Biochemist: The target is the UPF0102 protein Msil_0293 from Methylocella silvestris, with this sequence: MRDADDRRAALWQGRMAERAAILALRLKRYAILERGYRIHGGEIDIIARRGDTIAFVEVKARPTMDGALQSITPQKRRRICRAARVWLASHPYAAAMTLRGDAVFVAPWRWPHHVAAAVELDFG

The starting minibinder is: SPNLKKLSEAELQKEAQKFFKKIFGGKAAEPDNPSFKAFFKDFKEAVADGPTYDEIKALVAEILQ

A model of the two together, with the target as the first chain:
């Protein structure tokens, strides 16, 4: 039977994973531009900016931080890129900035782990 | 408010314990607890870029509401 602390740790990785990722990014001085950005055929969990960089961020919930961090699948990469293109079309200033695909890994008992450039972006 | 990256290791550990207790509860927050040790390692890396203590407190309170 899990105690209250174990249940809170599980919520961190579950329902709170996006919030945990946003905390980690805001502490690194990223401004959060979008949360749950969705278009037909694509989605990005968080779009954030710091200085001259736009980060398109995937939040990945994990049962632990042990072992190798999973690569983003080709299908997920395509969906991220599709959504990023639509977002960039409505934010022309960002096309001149550094564009980066990131991941934030969230697990029970762990501070969120932000990995810059975890997602290869291909805009053609 | 003090810049967390300027704190000693012991001072950072004390602050990390406060946040761990706030997020996960106090039972696992002892310094020798494996979950806390892993959290503290990650916490040190996360605050290396210099948020203030008050910024961290405000953000953690926000996400726990």
């Amino acid at each position: 039977m899990r105690d209250a602390d174990d249940r809170r740790a599980a919520l961190w990785q579950g329902r709170m994973a996006e919030r945990a990722a946003i905390l980690a990014l805001r502490l690194k001085r990223y401004a959060i531009l979008e949360r749950g950005y969705r278009i037909h055929g694509g989605e990005i969990d968080i779009i954030a900016r710091r200085g001259d960089t736009i980060a398109f961020v995937e939040v990945k919930a994990r049962p632990t931080m042990d072992g190798a961090l999973q690569s983003i699948t080709p299908q997920k990469r395509r969906r991220i890129c599709r959504a990023a293109r639509v977002w960039l079309a409505s934010h022309p200033y960002a096309a001149a900035m550094t564009l980066r695909g990131d991941a934030v890994f969230v697990a029970p008992w762990r501070w969120p782990h932000h990995v810059a450039a975890a997602v290869e972006l291909d805009f053609g | 408010s003090p810049n967390l990256k300027k704190l000693s290791e012991a001072e950072l550990q004390k602050e990390a314990q406060k946040f761990f207790k706030k997020i996960f509860g106090g039972k696992a927050a002892e310094p020798d607890n494996p979950s806390f040790k892993a959290f503290f390692k990650d916490f040190k890396e996360a605050v290396a870029d210099g948020p203030t203590y008050d910024e961290i407190k405000a953000l953690v309170a926000e996400i726990l509401q």

Structural biologist: The structures, and every verdict on whether a mutation helps, harms or preserves binding, are computed rather than measured.

Biochemist: The first candidate carries F39V and D42L. What do those binder residues touch, and how does it fare?

Structural biologist: Phe39 lies against the target's Arg110 and Trp111, while Asp42 forms a salt bridge with that arginine and touches the same tryptophan. Predicted affinity decreases sharply. The model cannot place this binder reliably, so its contacts are unknown. Losing either the aromatic ring or the negative charge could be responsible.

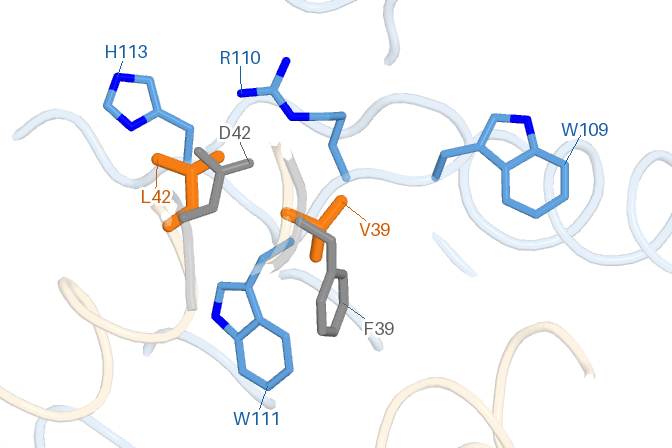
F39V and D42L are overlaid on the parent's pose near target Arg110 and Trp111, with old side chains gray, new ones orange and target residues blue. Dashes in these pictures mark polar contacts in a single prediction; the text follows the consensus of the predictions, so the two can differ.

Biochemist: What about F43D?

Structural biologist: Phe43, in the binder's second helix, also rests against target Trp111. This candidate is far inferior by the score and has no dependable bound structure. A small, charged aspartate is probably a poor substitute for a hydrophobic ring beside a tryptophan.

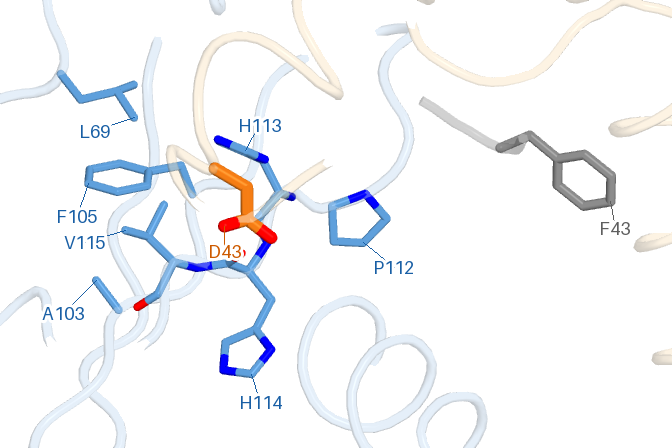
F43D is overlaid on the parent's pose, with target Phe105, Pro112 and His113.

Biochemist: And F39I together with E62D?

Structural biologist: These replace the ring beside target Arg110 and Trp111, and the glutamate that forms a salt bridge with target Arg26. The pair is predicted to impair binding severely, leaving the binder's position uncertain. Isoleucine lacks a flat face, and aspartate keeps the charge but shortens its reach. Either might matter.

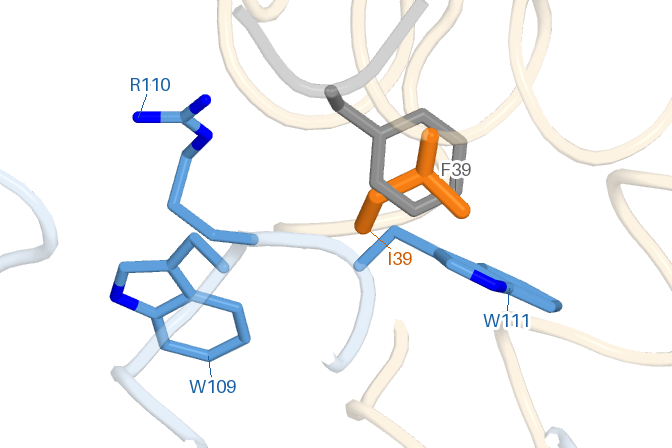
F39I is shown with target Trp109, Arg110 and Trp111.

Biochemist: How does D42Y do alone?

Structural biologist: It removes the acid that pairs with target Arg110 and touches Trp111. The predicted effect is negative. No trustworthy arrangement emerges, but a bulky, neutral ring plausibly fails to make up for the salt bridge. The starting design remains the parent sequence.

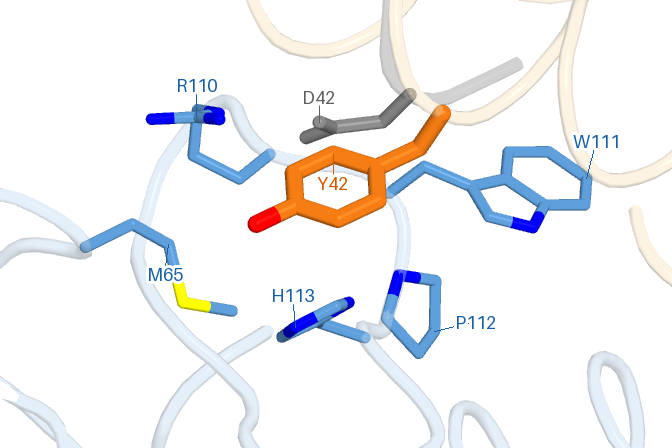
D42Y is superimposed on the parent's pose near target Arg110, Trp111 and Pro112.

Biochemist: What happens with I23L and A61L?

Structural biologist: The binder's Ile23, in the first helix, touches target Trp12, while its Ala61 has no consistent target contact. Predicted affinity increases, and this becomes the parent sequence. The new Leu23 meets target Ala20, and Leu61 still has no regular partner. Binder Phe39 gains target Trp109, although binder Lys22 approaches the like-charged target Arg19. Leucine's different branching may fit better, but the two mutations cannot be separated.

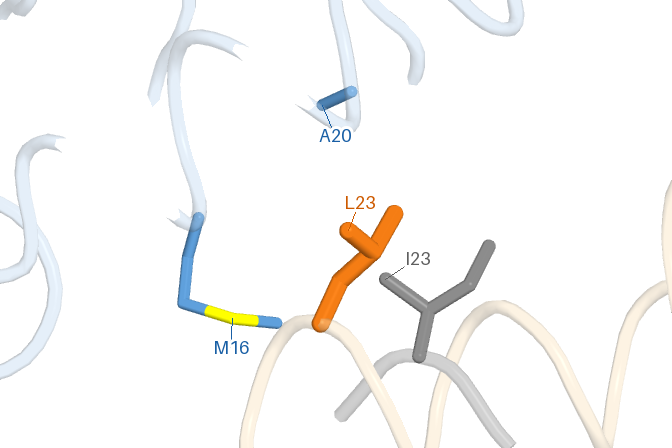
I23L is shown near target Met16 and Ala20, with the old binder overlaid on the new pose.

Biochemist: On that parent sequence, what does F20E do?

Structural biologist: Binder Phe20 leans on target Trp109. The candidate is less likely to bind, by the model. Glutamate still reaches that tryptophan, but the binder's Ser35 and Phe39 both lose it, suggesting that the ring helps organize the surrounding contacts.

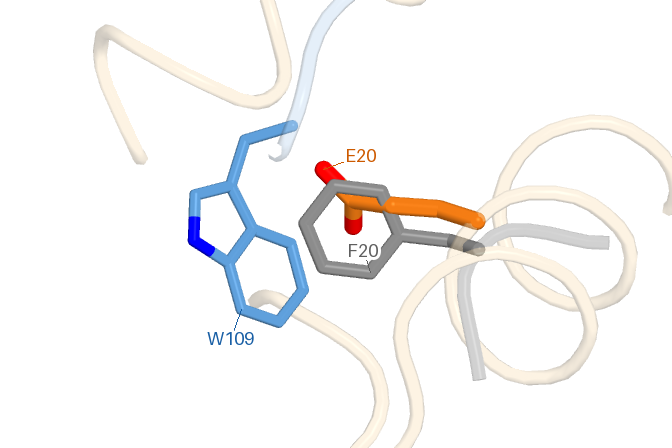
F20E appears beside target Trp109.

Biochemist: How about F24Y with F43H?

Structural biologist: Binder Phe24 sits against target Pro108 and Trp109, and binder Phe43 against target Trp111. The predicted effect is strongly negative, with no reliable placement. Both replacements are aromatic but more polar, which might be costly in a hydrophobic environment, though neither can be blamed individually.

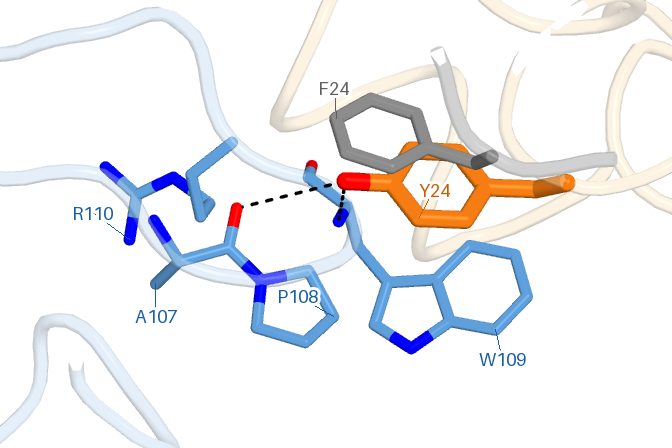
F24Y is drawn with target Pro108, Trp109 and Arg110.

Biochemist: What does I63F give?

Structural biologist: In this parent sequence, Ile63 of the third helix only grazes the target's Leu23. Predicted affinity is essentially unchanged, so the mutation is not kept. Phenylalanine lies against target Arg19 and Leu23 and makes a backbone hydrogen bond with the arginine. Those added contacts bring no evident advantage here.

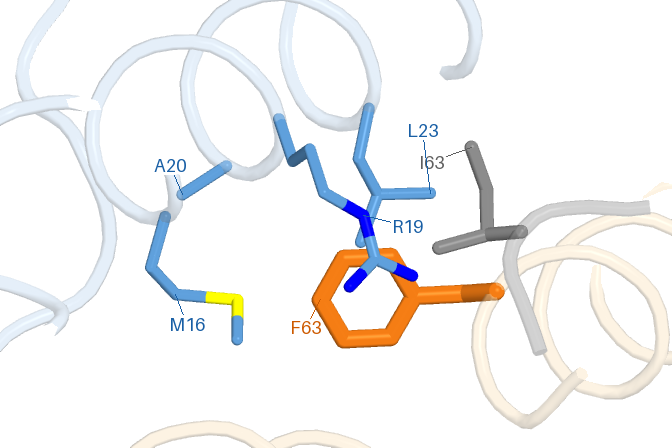
I63F is shown among target Met16, Arg19, Ala20 and Leu23.

Biochemist: And L23M combined with P51M?

Structural biologist: The binder's Leu23 contacts target Ala20, and its loop residue Pro51 contacts target Leu27. This candidate is far superior by the score and becomes the parent sequence. The binder shifts, with Met23 touching target Trp12 and Trp111 and forming a backbone hydrogen bond with Trp12. Met51 keeps the Leu27 contact. Binder Phe24 gains target Arg110 and Trp111, and binder Lys22 leaves target Arg19 for a backbone hydrogen bond with Arg8. Flexible methionines may let the surfaces settle together, but the credit belongs to the pair.

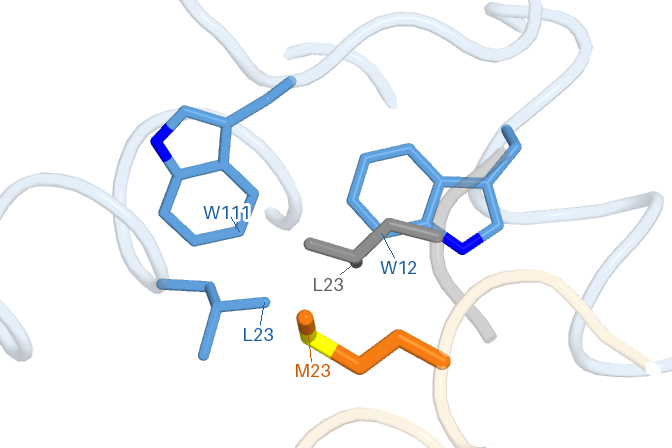
L23M is shown with target Trp12, Leu23 and Trp111, the old binder superimposed on the new pose.

Biochemist: What follows from F24R and G25Y?

Structural biologist: Binder Phe24 now nestles among target Trp12, Trp109, Arg110 and Trp111, while its neighbor Gly25 just brushes target Arg8. Predicted affinity decreases greatly. The binder moves: Arg24 hardly reaches Trp109, Tyr25 takes over the stretch from Trp109 to Trp111, and the backbone hydrogen bonds to Arg8 and Trp12 disappear. Arginine may suit that aromatic cluster poorly, or the loop may need glycine's flexibility.

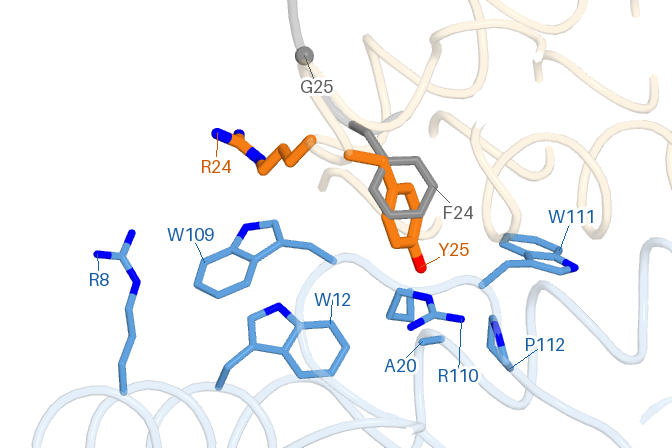
F24R and G25Y appear with target Arg8, Trp12, Trp109, Arg110 and Trp111.

Biochemist: What about M51P with I63L?

Structural biologist: Binder Met51 touches target Leu27. Binder Ile63 touches target Leu11, Arg19 and Leu23, with a backbone hydrogen bond to Arg19. The candidate is much less likely to bind, by the model. Proline retains Leu27, while leucine trades Leu11 for target Met16 and loses the hydrogen bond. The binder also repositions, separating its Phe24 from target Trp111. That rearrangement may explain the loss, and either mutation could cause it.

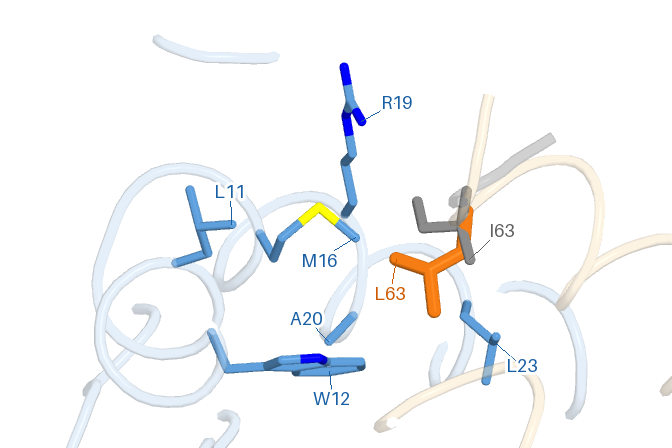
I63L is drawn with target Leu11, Met16, Arg19 and Leu23.

Biochemist: How does D42M fare?

Structural biologist: Binder Asp42 now lies against target Lys28 and hydrogen-bonds to Trp111. The mutation is predicted to impair binding greatly. Methionine touches target Ala24, Leu27, Lys28 and Trp111, but the hydrogen bond is gone, and the binder's Phe39 and Ala46 lose Leu27. As with tyrosine, extra bulk seems no substitute for a compact polar group.

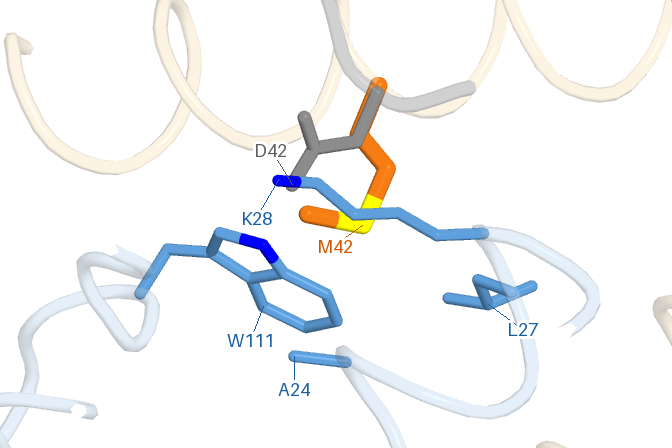
D42M is shown among target Ala24, Leu27, Lys28 and Trp111.

Biochemist: And K22M plus F39L?

Structural biologist: Binder Lys22 has its backbone hydrogen bond with target Arg8, and binder Phe39 contacts target Leu27 and Trp111. The result is far inferior by the score, and the complex is too uncertain to interpret. A backbone bond need not depend on lysine, so the lost ring is a suspect, but this pair cannot establish that.

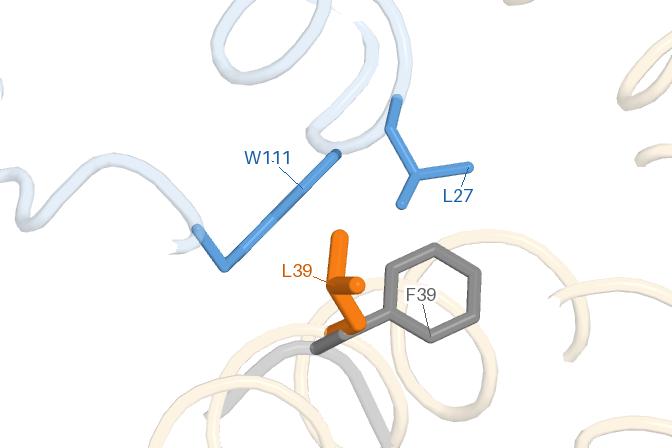
F39L is overlaid on the parent's pose beside target Leu27 and Trp111.

Biochemist: What does F24V do by itself?

Structural biologist: It replaces the ring that meets target Trp12, Trp109, Arg110 and Trp111. Predicted affinity decreases steeply. Valine keeps Trp12 and Trp109 but misses Arg110 and Trp111, so hydrophobicity without the ring's reach appears insufficient.

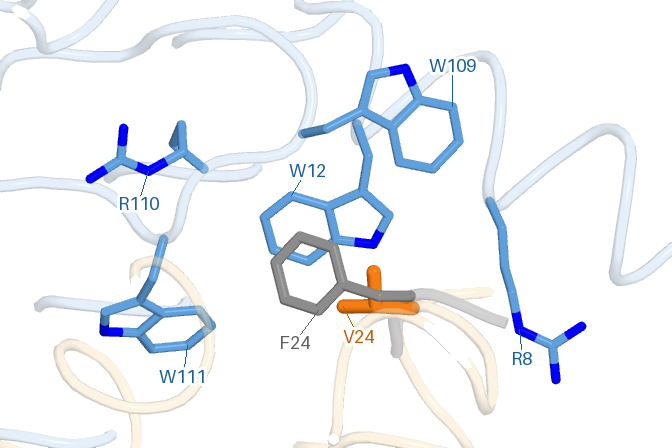
F24V appears with target Trp12, Trp109, Arg110 and Trp111.

Biochemist: How about Q65Y?

Structural biologist: Gln65, at the binder's C terminus, makes only glancing contact with target Arg7 and Arg19. The predicted effect is about neutral, and the parent sequence stays. Tyrosine rests against target Ala4 and Arg7, but contacts between potentially mobile chain ends may be worth little.

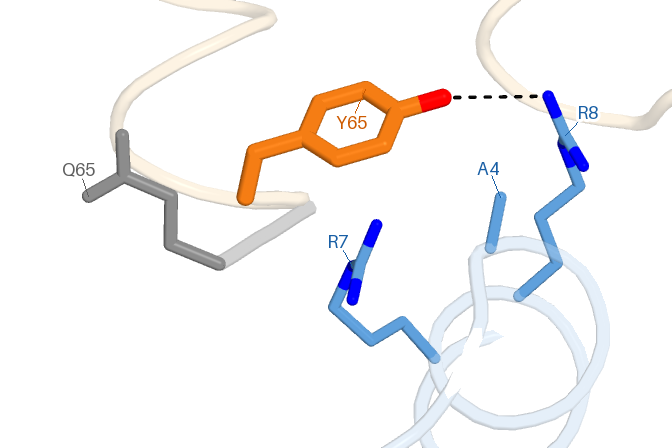
Q65Y is shown near target Ala4, Arg7 and Arg8.

Biochemist: What does I63F do in the current parent sequence?

Structural biologist: Here binder Ile63 contacts target Leu11, Arg19 and Leu23. The mutation is predicted to improve binding and is carried forward. The ring fits against target Met16, Arg19, Ala20 and Leu23, and the backbone hydrogen bond with Arg19 persists. Binder Phe20 gains target Trp111 and binder Met51 gains target Arg29, although the backbone bonds to target Arg8 and Trp12 are lost. Since the same mutation is neutral in the earlier parent sequence, the shift accompanying the methionines may position the ring to cover this helical surface better.

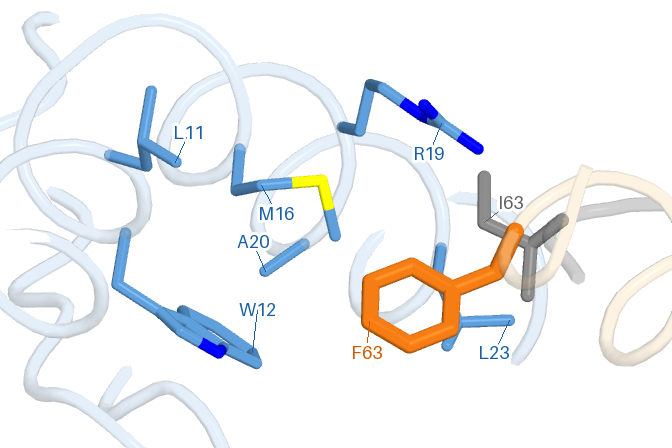
I63F is drawn with target Leu11, Met16, Arg19, Ala20 and Leu23.

Biochemist: And F20Y with L64Y?

Structural biologist: Binder Phe20 now rests on target Trp111, and binder Leu64 skims target Arg19. The predicted effect is strongly negative. Tyr20 loses Trp111 and only brushes target Trp109, Tyr64 remains marginal, and binder Glu62 loses a backbone hydrogen bond with Arg19. A hydroxyl may be unwelcome at position 20, though the other tyrosine could also contribute.

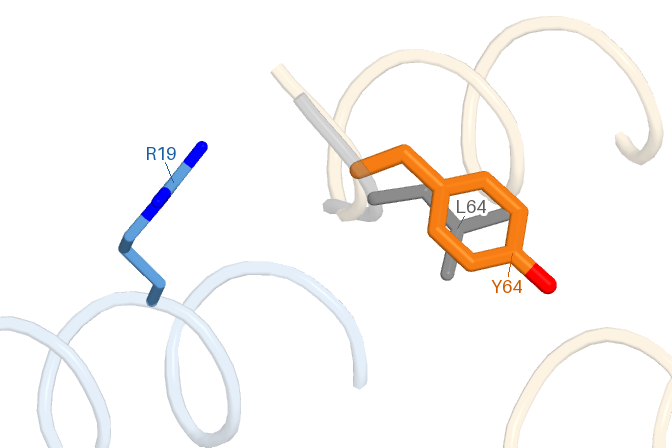
L64Y is shown beside target Arg19.

Biochemist: Which candidate ranks highest overall?

Structural biologist: The one carrying I23M, P51M, A61L and I63F relative to the start. It is far superior to the starting design by the score, and its interface is confidently predicted. Its sequence is: SPNLKKLSEAELQKEAQKFFKKMFGGKAAEPDNPSFKAFFKDFKEAVADGMTYDEIKALVLEFLQ

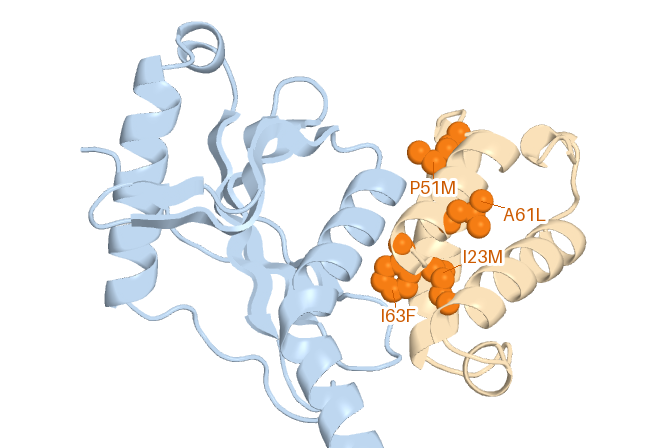
The whole final complex is shown with the target pale blue, the binder pale orange and side chains differing from the start as orange spheres.

Biochemist: So what does this target want from a binder?

Structural biologist: The predictions favor hydrophobic coverage of two areas. One is the target loop from Trp109 to Trp111, where the binder's Phe20, Met23, Phe24 and Phe39 gather around Trp111. Phenylalanine is favored at 20 and 24, and probably at 39 too, although every replacement there comes with a second mutation. The other is the target's helical face from Met16 to Leu27. There a large ring suits binder position 63, given Met23 and Met51, while the binder's Ala46, Met51, Ile56 and Leu59 surround target Leu27.

Polar contacts complete the modelled interface. Binder Asp42 hydrogen-bonds to target Trp111 beside Lys28, binder Ser35 bonds to that tryptophan's backbone, and binder Glu62 pairs with target Arg26.

The predictions argue against an acid at binder position 20 or 43, a smaller side chain at 24, and a bulky neutral one at 42. Paired mutations also warn, less directly, against making the interface rings more polar. Extra contacts alone do not ensure higher predicted affinity, and a side chain's value can depend on how the rest of the binder sits.